# Fitting a helical minibinder to ribosome-binding factor A

The target was ribosome-binding factor A from an unclassified Candidatus Omnitrophota bacterium, or possibly one domain of it.

Target sequence: MGRIDRVNQEVKKEVSRVIFQELSDPRLSLVTITSVDVSRDLRNAKIKFSVLGEEKQIQAAQNALNSARGLIRKFVGKNVRMRYTPEINFEYDQSLASSARIDQTLQEIDDERQEDHSGNKEE

Starting minibinder, 72 residues: DRYIEYLLRFFGRDPEIRRKLLELRRAVRRARVSERMHRQIARYILYAYEMGGRRAALKMIDAIIREVRSLQ

Predicted structure:
Amino acid sequence: MGRIDRVNQEVKKEVSRVIFQELSDPRLSLVTITSVDVSRDLRNAKIKFSVLGEEKQIQAAQNALNSARGLIRKFVGKNVRMRYTPEINFEYDQSLASSARIDQTLQEIDDERQEDHSGNKEE
Amino acid sequence: DRYIEYLLRFFGRDPEIRRKLLELRRAVRRARVSERMHRQIARYILYAYEMGGRRAALKMIDAIIREVRSLQ
């Protein structure tokens, strides 16, 4: 009802923090964590990521995340209070980083560009 | 581009973010990145801000600048 959702959010926040603040691998520079699904028994965490770029960047990010998996798990175990630290598995998220709020913002930017062009000259 | 102009208004109260966004605008213009890529850049900056606040947004902008410059 909120417990596993809180664990998912806490893990997502910590993994994102580690990638942004603790890791300097250039292959991870443009990676975002889009979702975390920790199993109910807390033994496994499926972590989905997206990356800005094309297939080369996607494969590089996947490889870098796999290589950093142990270190990322170590930070999660240290900084997220759970009875058991789950095994971490990274999967590429074919859908873009999906947030309804961000999608709405981007749509508003698209619409605002058309409507906010009040200085447009009629020539 | 219009996405970066929107970000400048959105983050306009933060001089450091503004300075980096201006640097980003220059880099994307030089590299002639597509309109679709401009939109994705904005998505990633906004997502980083939502997830990790100011620090994450600054780091994402820096990373994008480095990657865009490497296209030259």
């Amino acid at each position: 009802m909120g417990r596993i959702d809180r664990v998912n959010q806490e893990v997502k926040k910590e993994v994102s923090r580690v990638i942004f603040q603790e890791l300097s691998d250039p292959r991870l520079s443009l990676v975002t964590i889009t979702s975390v699904d920790v199993s109910r028994d807390l033994r496994n965490a499926k972590i989905k990521f997206s990356v800005l770029g094309e297939e080369k960047q996607i494969q590089a990010a996947q490889n870098a995340l796999n290589s950093a998996r142990g270190l990322i798990r170590k930070f999660v175990g240290k900084n997220v209070r759970m009875r058991y630290t789950p095994e971490i598995n990274f999967e590429y998220d074919q859908s873009l980083a999906s947030s309804a709020r961000i999608d709405q913002t981007l749509q508003e930017i698209d619409d605002e560009r058309q409507e906010d062009h009040s200085g447009n000259k009629e020539e | 581009d219009r996405y970066i102009e929107y970000l400048l208004r959105f983050f306009g109260r933060d001089p450091e973010i503004r300075r980096k966004l201006l640097e980003l605008r220059r880099a994307v213009r030089r590299a002639r990145v597509s309109e679709r890529m401009h939109r994705q850049i904005a998505r990633y900056i906004l997502y980083a801000y939502e997830m990790g606040g100011r620090r994450a947004a600054l780091k994402m902008i820096d990373a994008i600048i480095r990657e865009v410059r490497s296209l030259q």

The site on the target included a helical face bearing K12, K13, S16 and F20, the segment from S29 to T34, a strand and loop from S50 to E54 with Q57 nearby, and a helical stretch from L96 to R113. All structures and binding outcomes here were predicted by computer, not measured.

Each variant was built from and compared with the best design so far, called the parent sequence. The starting binder could not be placed reliably on the target.

## The binder's helical surfaces

Carrying A63V in helix 4, the binder was predicted to bind worse than the parent sequence. Valine is larger than alanine and less comfortable in a helix, but neither design had a dependable pose in which to examine the cause.

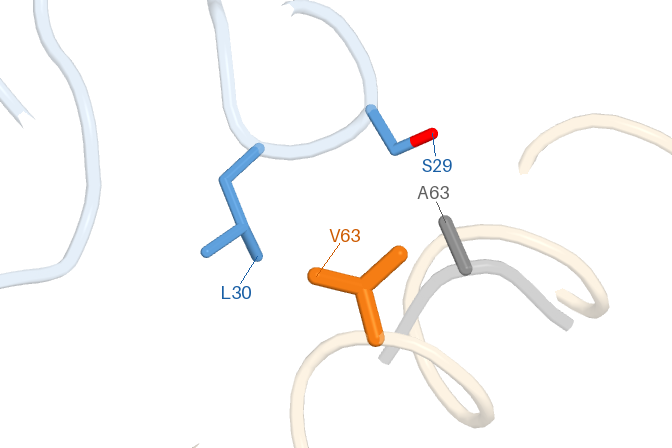
A63V near target S29 and L30, with the old side chain in gray, the new one in orange and target residues in blue. These views use one predicted model apiece and draw its polar contacts as dashes; the discussion ignores those that don't recur across predictions.

As a result of R39G in helix 3, predicted affinity fell. Again there were no reliable contacts to read, although glycine's flexibility may have weakened the helix.

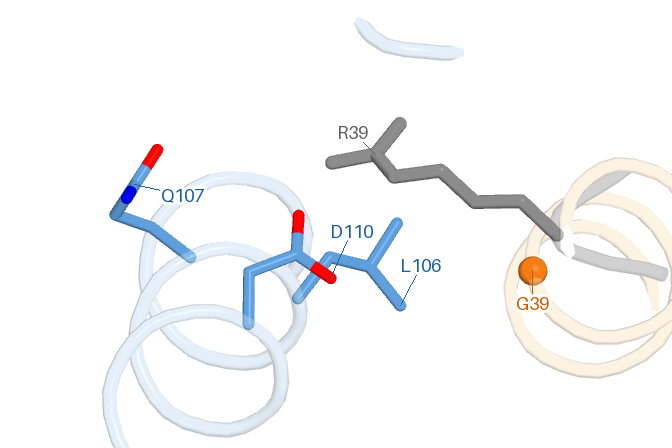
R39G with target L106, Q107 and D110.

Modelled binding after R2Q in helix 1 and K59H in helix 4 was about unchanged. This variant did settle onto the target, with Q2 against target I109 and R113 and H59 against target S29. The contacts brought no clear advantage, and neither replacement was kept.

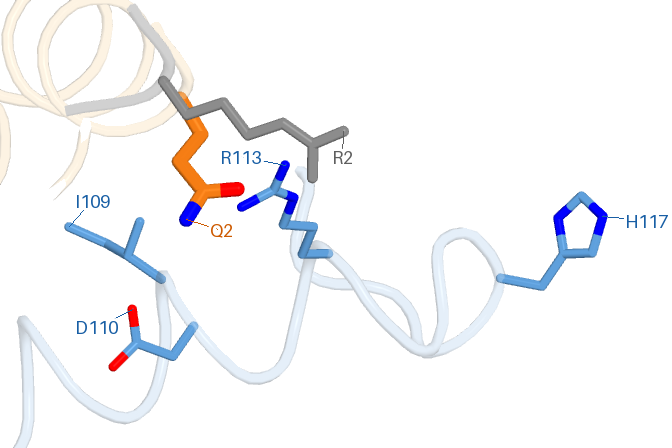
R2Q with target I109, D110, R113 and H117.

With Y44H in helix 3, the binder was expected to bind much like the parent sequence. The smaller, more polar ring left its placement unresolved, and tyrosine stayed.

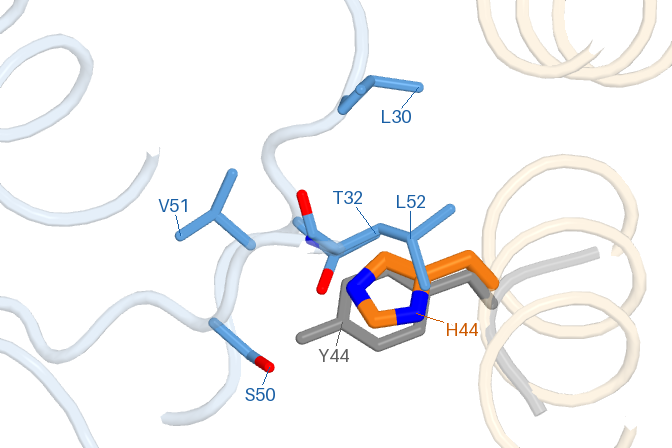
Y44H with target L30, T32 and S50 to L52.

The replacement A42V, also in helix 3, neither raised nor lowered computed affinity appreciably. The added hydrophobic bulk produced no trustworthy pose, so the starting design remained the parent sequence.

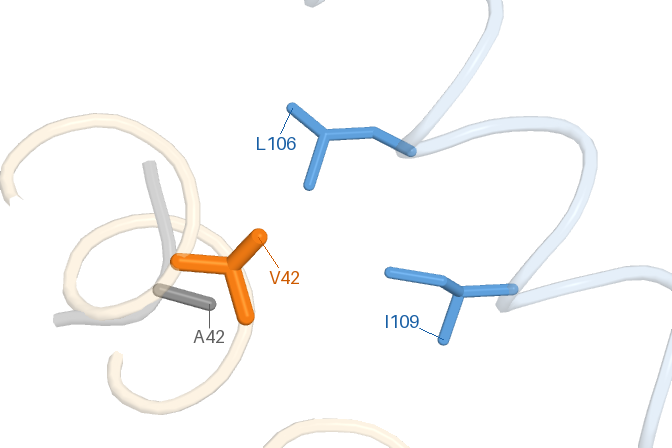
A42V with target L106 and I109.

## Helix 4 and the patch around target L30

Predicted binding improved after E67Y in helix 4. The binder now had a defined position, with Y67 lying against target L30, L52, G53 and Q57. An aromatic ring can cover leucine side chains and the backbone exposed at a glycine, which probably suited this uncharged patch better than a carboxylate did. This variant became the parent sequence.

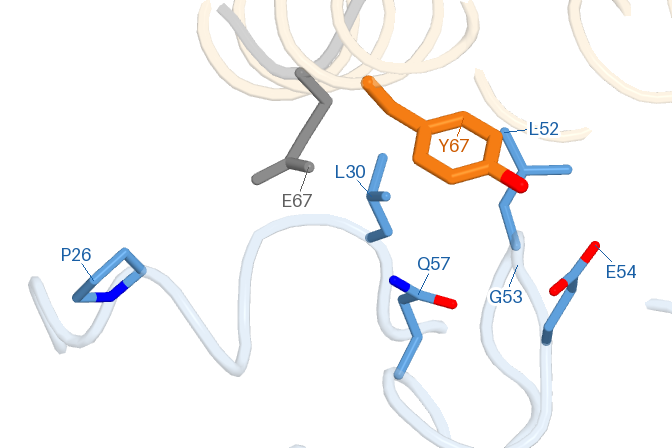
E67Y with target L30, L52, G53 and Q57.

Carrying A63W, the binder was predicted to bind far worse. A63 had sat against target S29 and L30, whereas the tryptophan variant could not be placed with confidence. Taken with the valine result, this suggested room for little more than a methyl group.

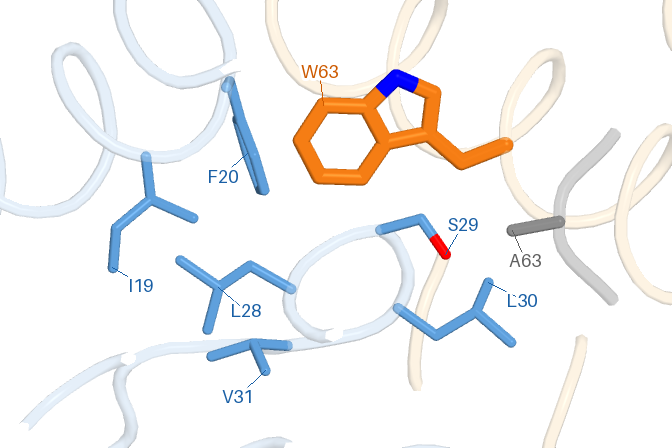
A63W with target F20, S29, L30 and V31.

## Along helices 3 and 4

As a result of L46P in helix 3, modelled affinity dropped. L46 had rested on target I102 and T105, and with proline the binding arrangement became uncertain. Proline lacks both leucine's reach and the backbone NH used in helical hydrogen bonding, so either loss could have mattered.

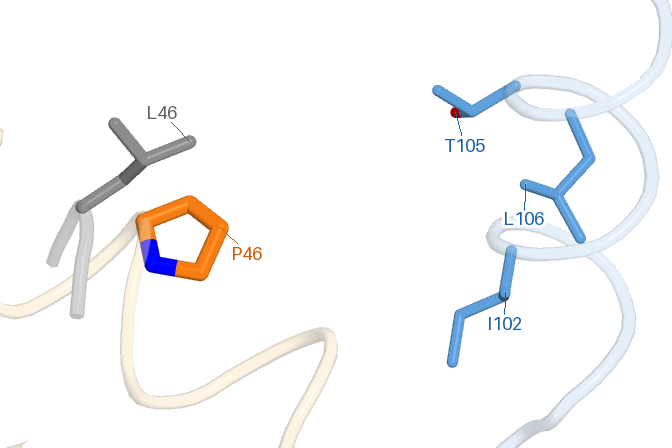
L46P with target I102, T105 and L106.

Computed binding was reduced after A56K in helix 4. Lysine touched target F20 just as alanine had, but contacts disappeared elsewhere: binder Q40 with target L96, binder Y47 with target A97, and binder A48 with target F20. Accommodating a long, charged chain beside the phenyl ring may have disturbed the wider fit.

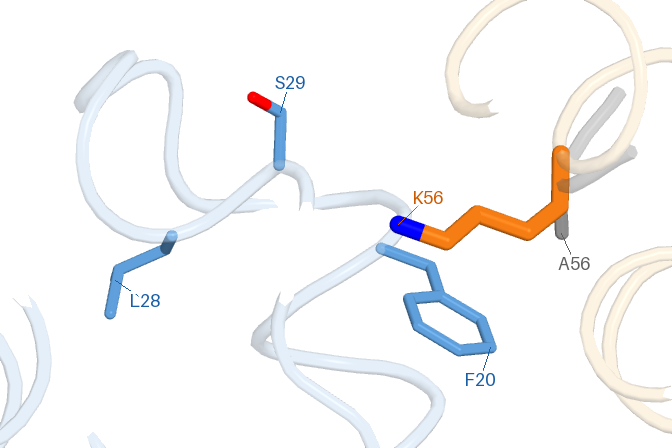
A56K with target F20, L28 and S29.

With E50R in helix 3 and A63W in helix 4, the binder was expected to bind far worse than the parent sequence. E50 had formed a hydrogen bond to target S99 and A63 had met target S29 and L30, but no reliable pose remained. Since A63W alone had been very damaging, the effect of arginine could not be judged.

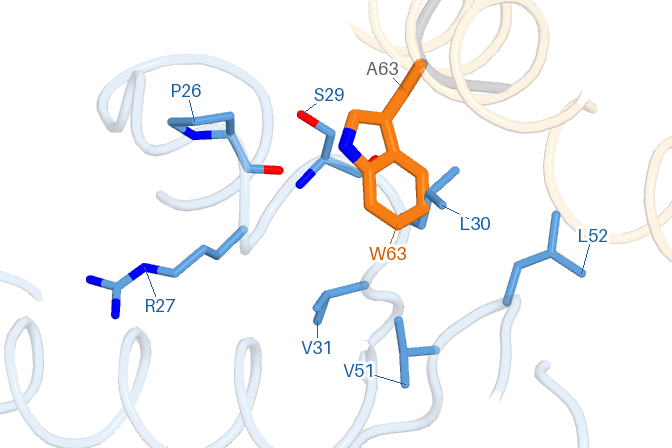
A63W with target S29, L30, V31 and L52, the variant being laid onto the earlier design's pose.

The pair E50I and Y67S brought a large loss of predicted affinity. It removed both the carboxylate bonded to target S99 and the ring covering target L30 and L52, and the binder's position became undefined. Losing the tyrosine was a plausible cause given its earlier benefit, although neither replacement was tested alone.

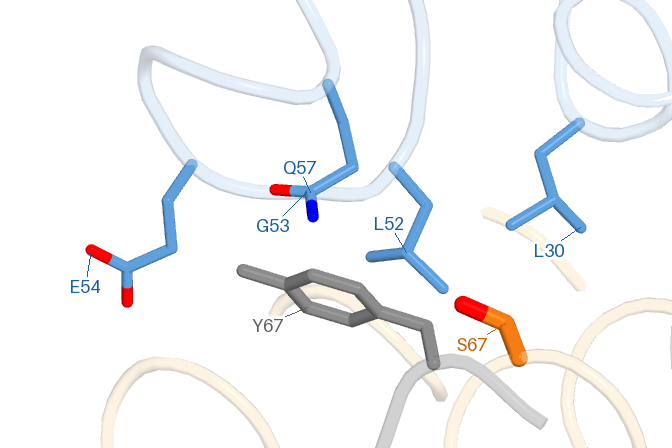
Y67S with target L30, L52, G53 and Q57.

## Between the target's strands and its C-terminal helix

Modelled binding improved after Y47M in helix 3. Y47 had contacted target T32, A97 and I102 and made a hydrogen bond to the target backbone at I33. M47 gave up that bond and lay against target T32, S98 and I102.

Its neighbours adjusted too. Binder R43 gained a hydrogen bond to target S98, while binder Y44 and E50 met target S50 and I102, respectively. Binder Q40 and R43 lost their packing against target L96, and R43 lost its bond to the backbone of target A97. Flexible methionine may have let the helix seat better than a rigid ring allowed. M47 joined Y67 in the parent sequence.

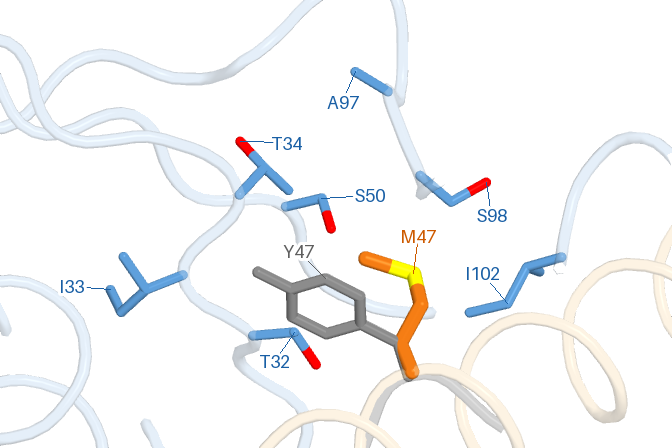
Y47M with target T32, I33, A97, S98 and I102.

Carrying M60Y and R66A in helix 4, the binder was predicted to bind far worse. M60 had leaned on target L30, R66 had only grazed target S29, and the variant had no dependable pose. Crowding by tyrosine at L30 was a reasonable suspicion, but the two effects could not be separated.

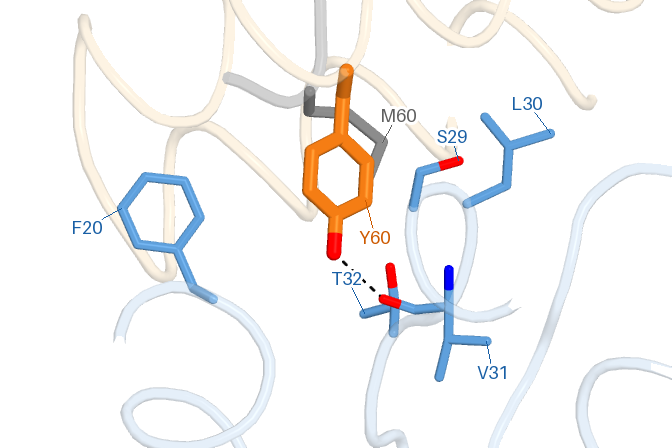
M60Y with target F20 and S29 to T32.

As a result of R43H and Y44D in helix 3, predicted affinity rose greatly. R43 had made hydrogen bonds to the target's L96 backbone and S98, a salt bridge to its D103 and a contact with its L106. H43 instead rested against target L96 and T105. Y44 had covered target S50, V51 and L52, with hydrogen bonds to S50 and the V51 backbone, whereas the short D44 bonded to target T32.

The binder also shifted. Its Y3 and R39 reached target L106 and I102, respectively, and its Q40 formed a hydrogen bond to target S50. Binder R2 left target I109, binder Y6 left target T105, and Y3 lost its bond to target D110. Shorter side chains may have permitted a better overall fit, though neither replacement could be credited alone. Both were carried forward.

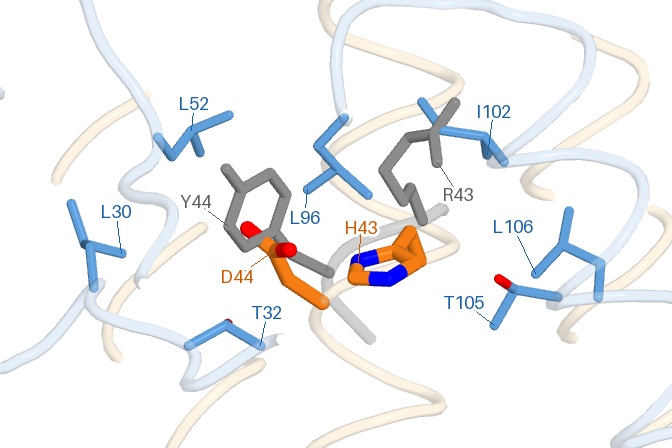
R43H and Y44D with target T32, L52, L96, T105 and L106.

Computed binding was reduced after the reversion M47Y. Methionine had touched target T32, while tyrosine reached target F20, T32 and I33 and made hydrogen bonds to target S16 and the I33 backbone. However, binder H43 lost target L96, and the hydrogen bond from binder D44 to target T32 gave way to simple contact. The ring seemed to gain its interactions at its neighbours' expense, and methionine stayed.

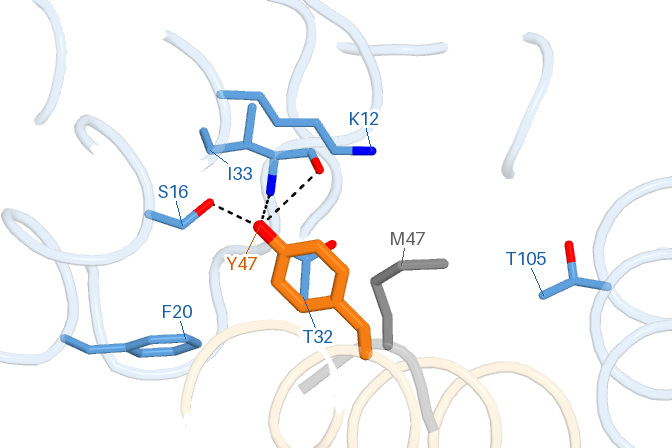
M47Y with target S16, F20, T32 and I33.

## Helix 4 opposite target S29

With A63Y, the binder was expected to bind far worse than the parent sequence. Alanine had contacted target S29 and L30, but tyrosine retained only S29. As with valine and tryptophan, the likely difficulty was excess bulk at a point of close approach.

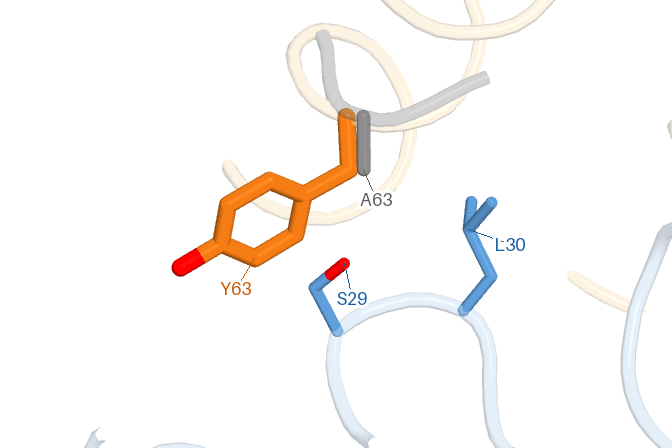
A63Y with target S29 and L30.

## The interface as a whole

The best design combined R43H, Y44D, Y47M and E67Y. It was predicted to bind far better than the start, with a confidently modelled interface.

Final sequence: DRYIEYLLRFFGRDPEIRRKLLELRRAVRRARVSERMHRQIAHDILMAYEMGGRRAALKMIDAIIRYVRSLQ

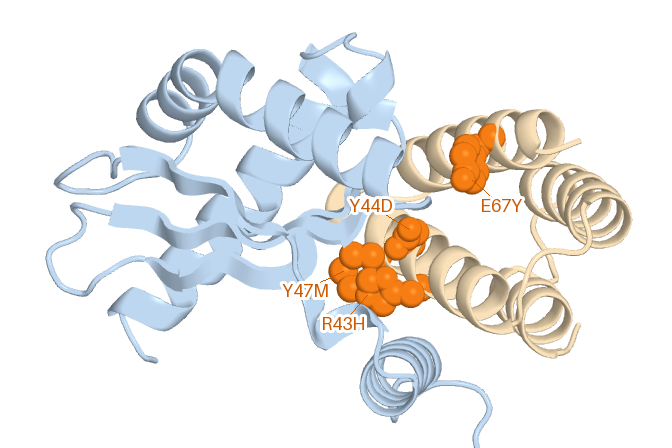
The final complex, with the target in pale blue, the binder in pale orange and side chains that differ from the start as orange spheres.

On binder helix 4, the predictions favored an aromatic ring at 67 over target L30 and L52, alongside hydrophobic M60 and I64. They preferred small alanines at 63, facing target S29 and L30, and at 56, facing target F20.

On helix 3, they favored flexible, nonpolar methionine at 47 and the pairing of histidine at 43 with aspartate at 44, which together engaged target T32, L96 and T105. Binder Q40 supplied hydrogen bonds to the target strand at S50 and V51, and hydrophobic L46 met target I109. Helix 1 added contacts along the target's C-terminal helix through Y3, Y6 and F10, none of which was varied. Binder E50 ended near the like charge of target E112, a possible liability never tested alone.

The predictions argued against glycine at 39, proline at 46, lysine at 56 and added bulk at 63. They also disfavored tyrosine at 47 despite its hydrogen bonds, suggesting that the fit of the whole helix counted for more than the contacts of one side chain.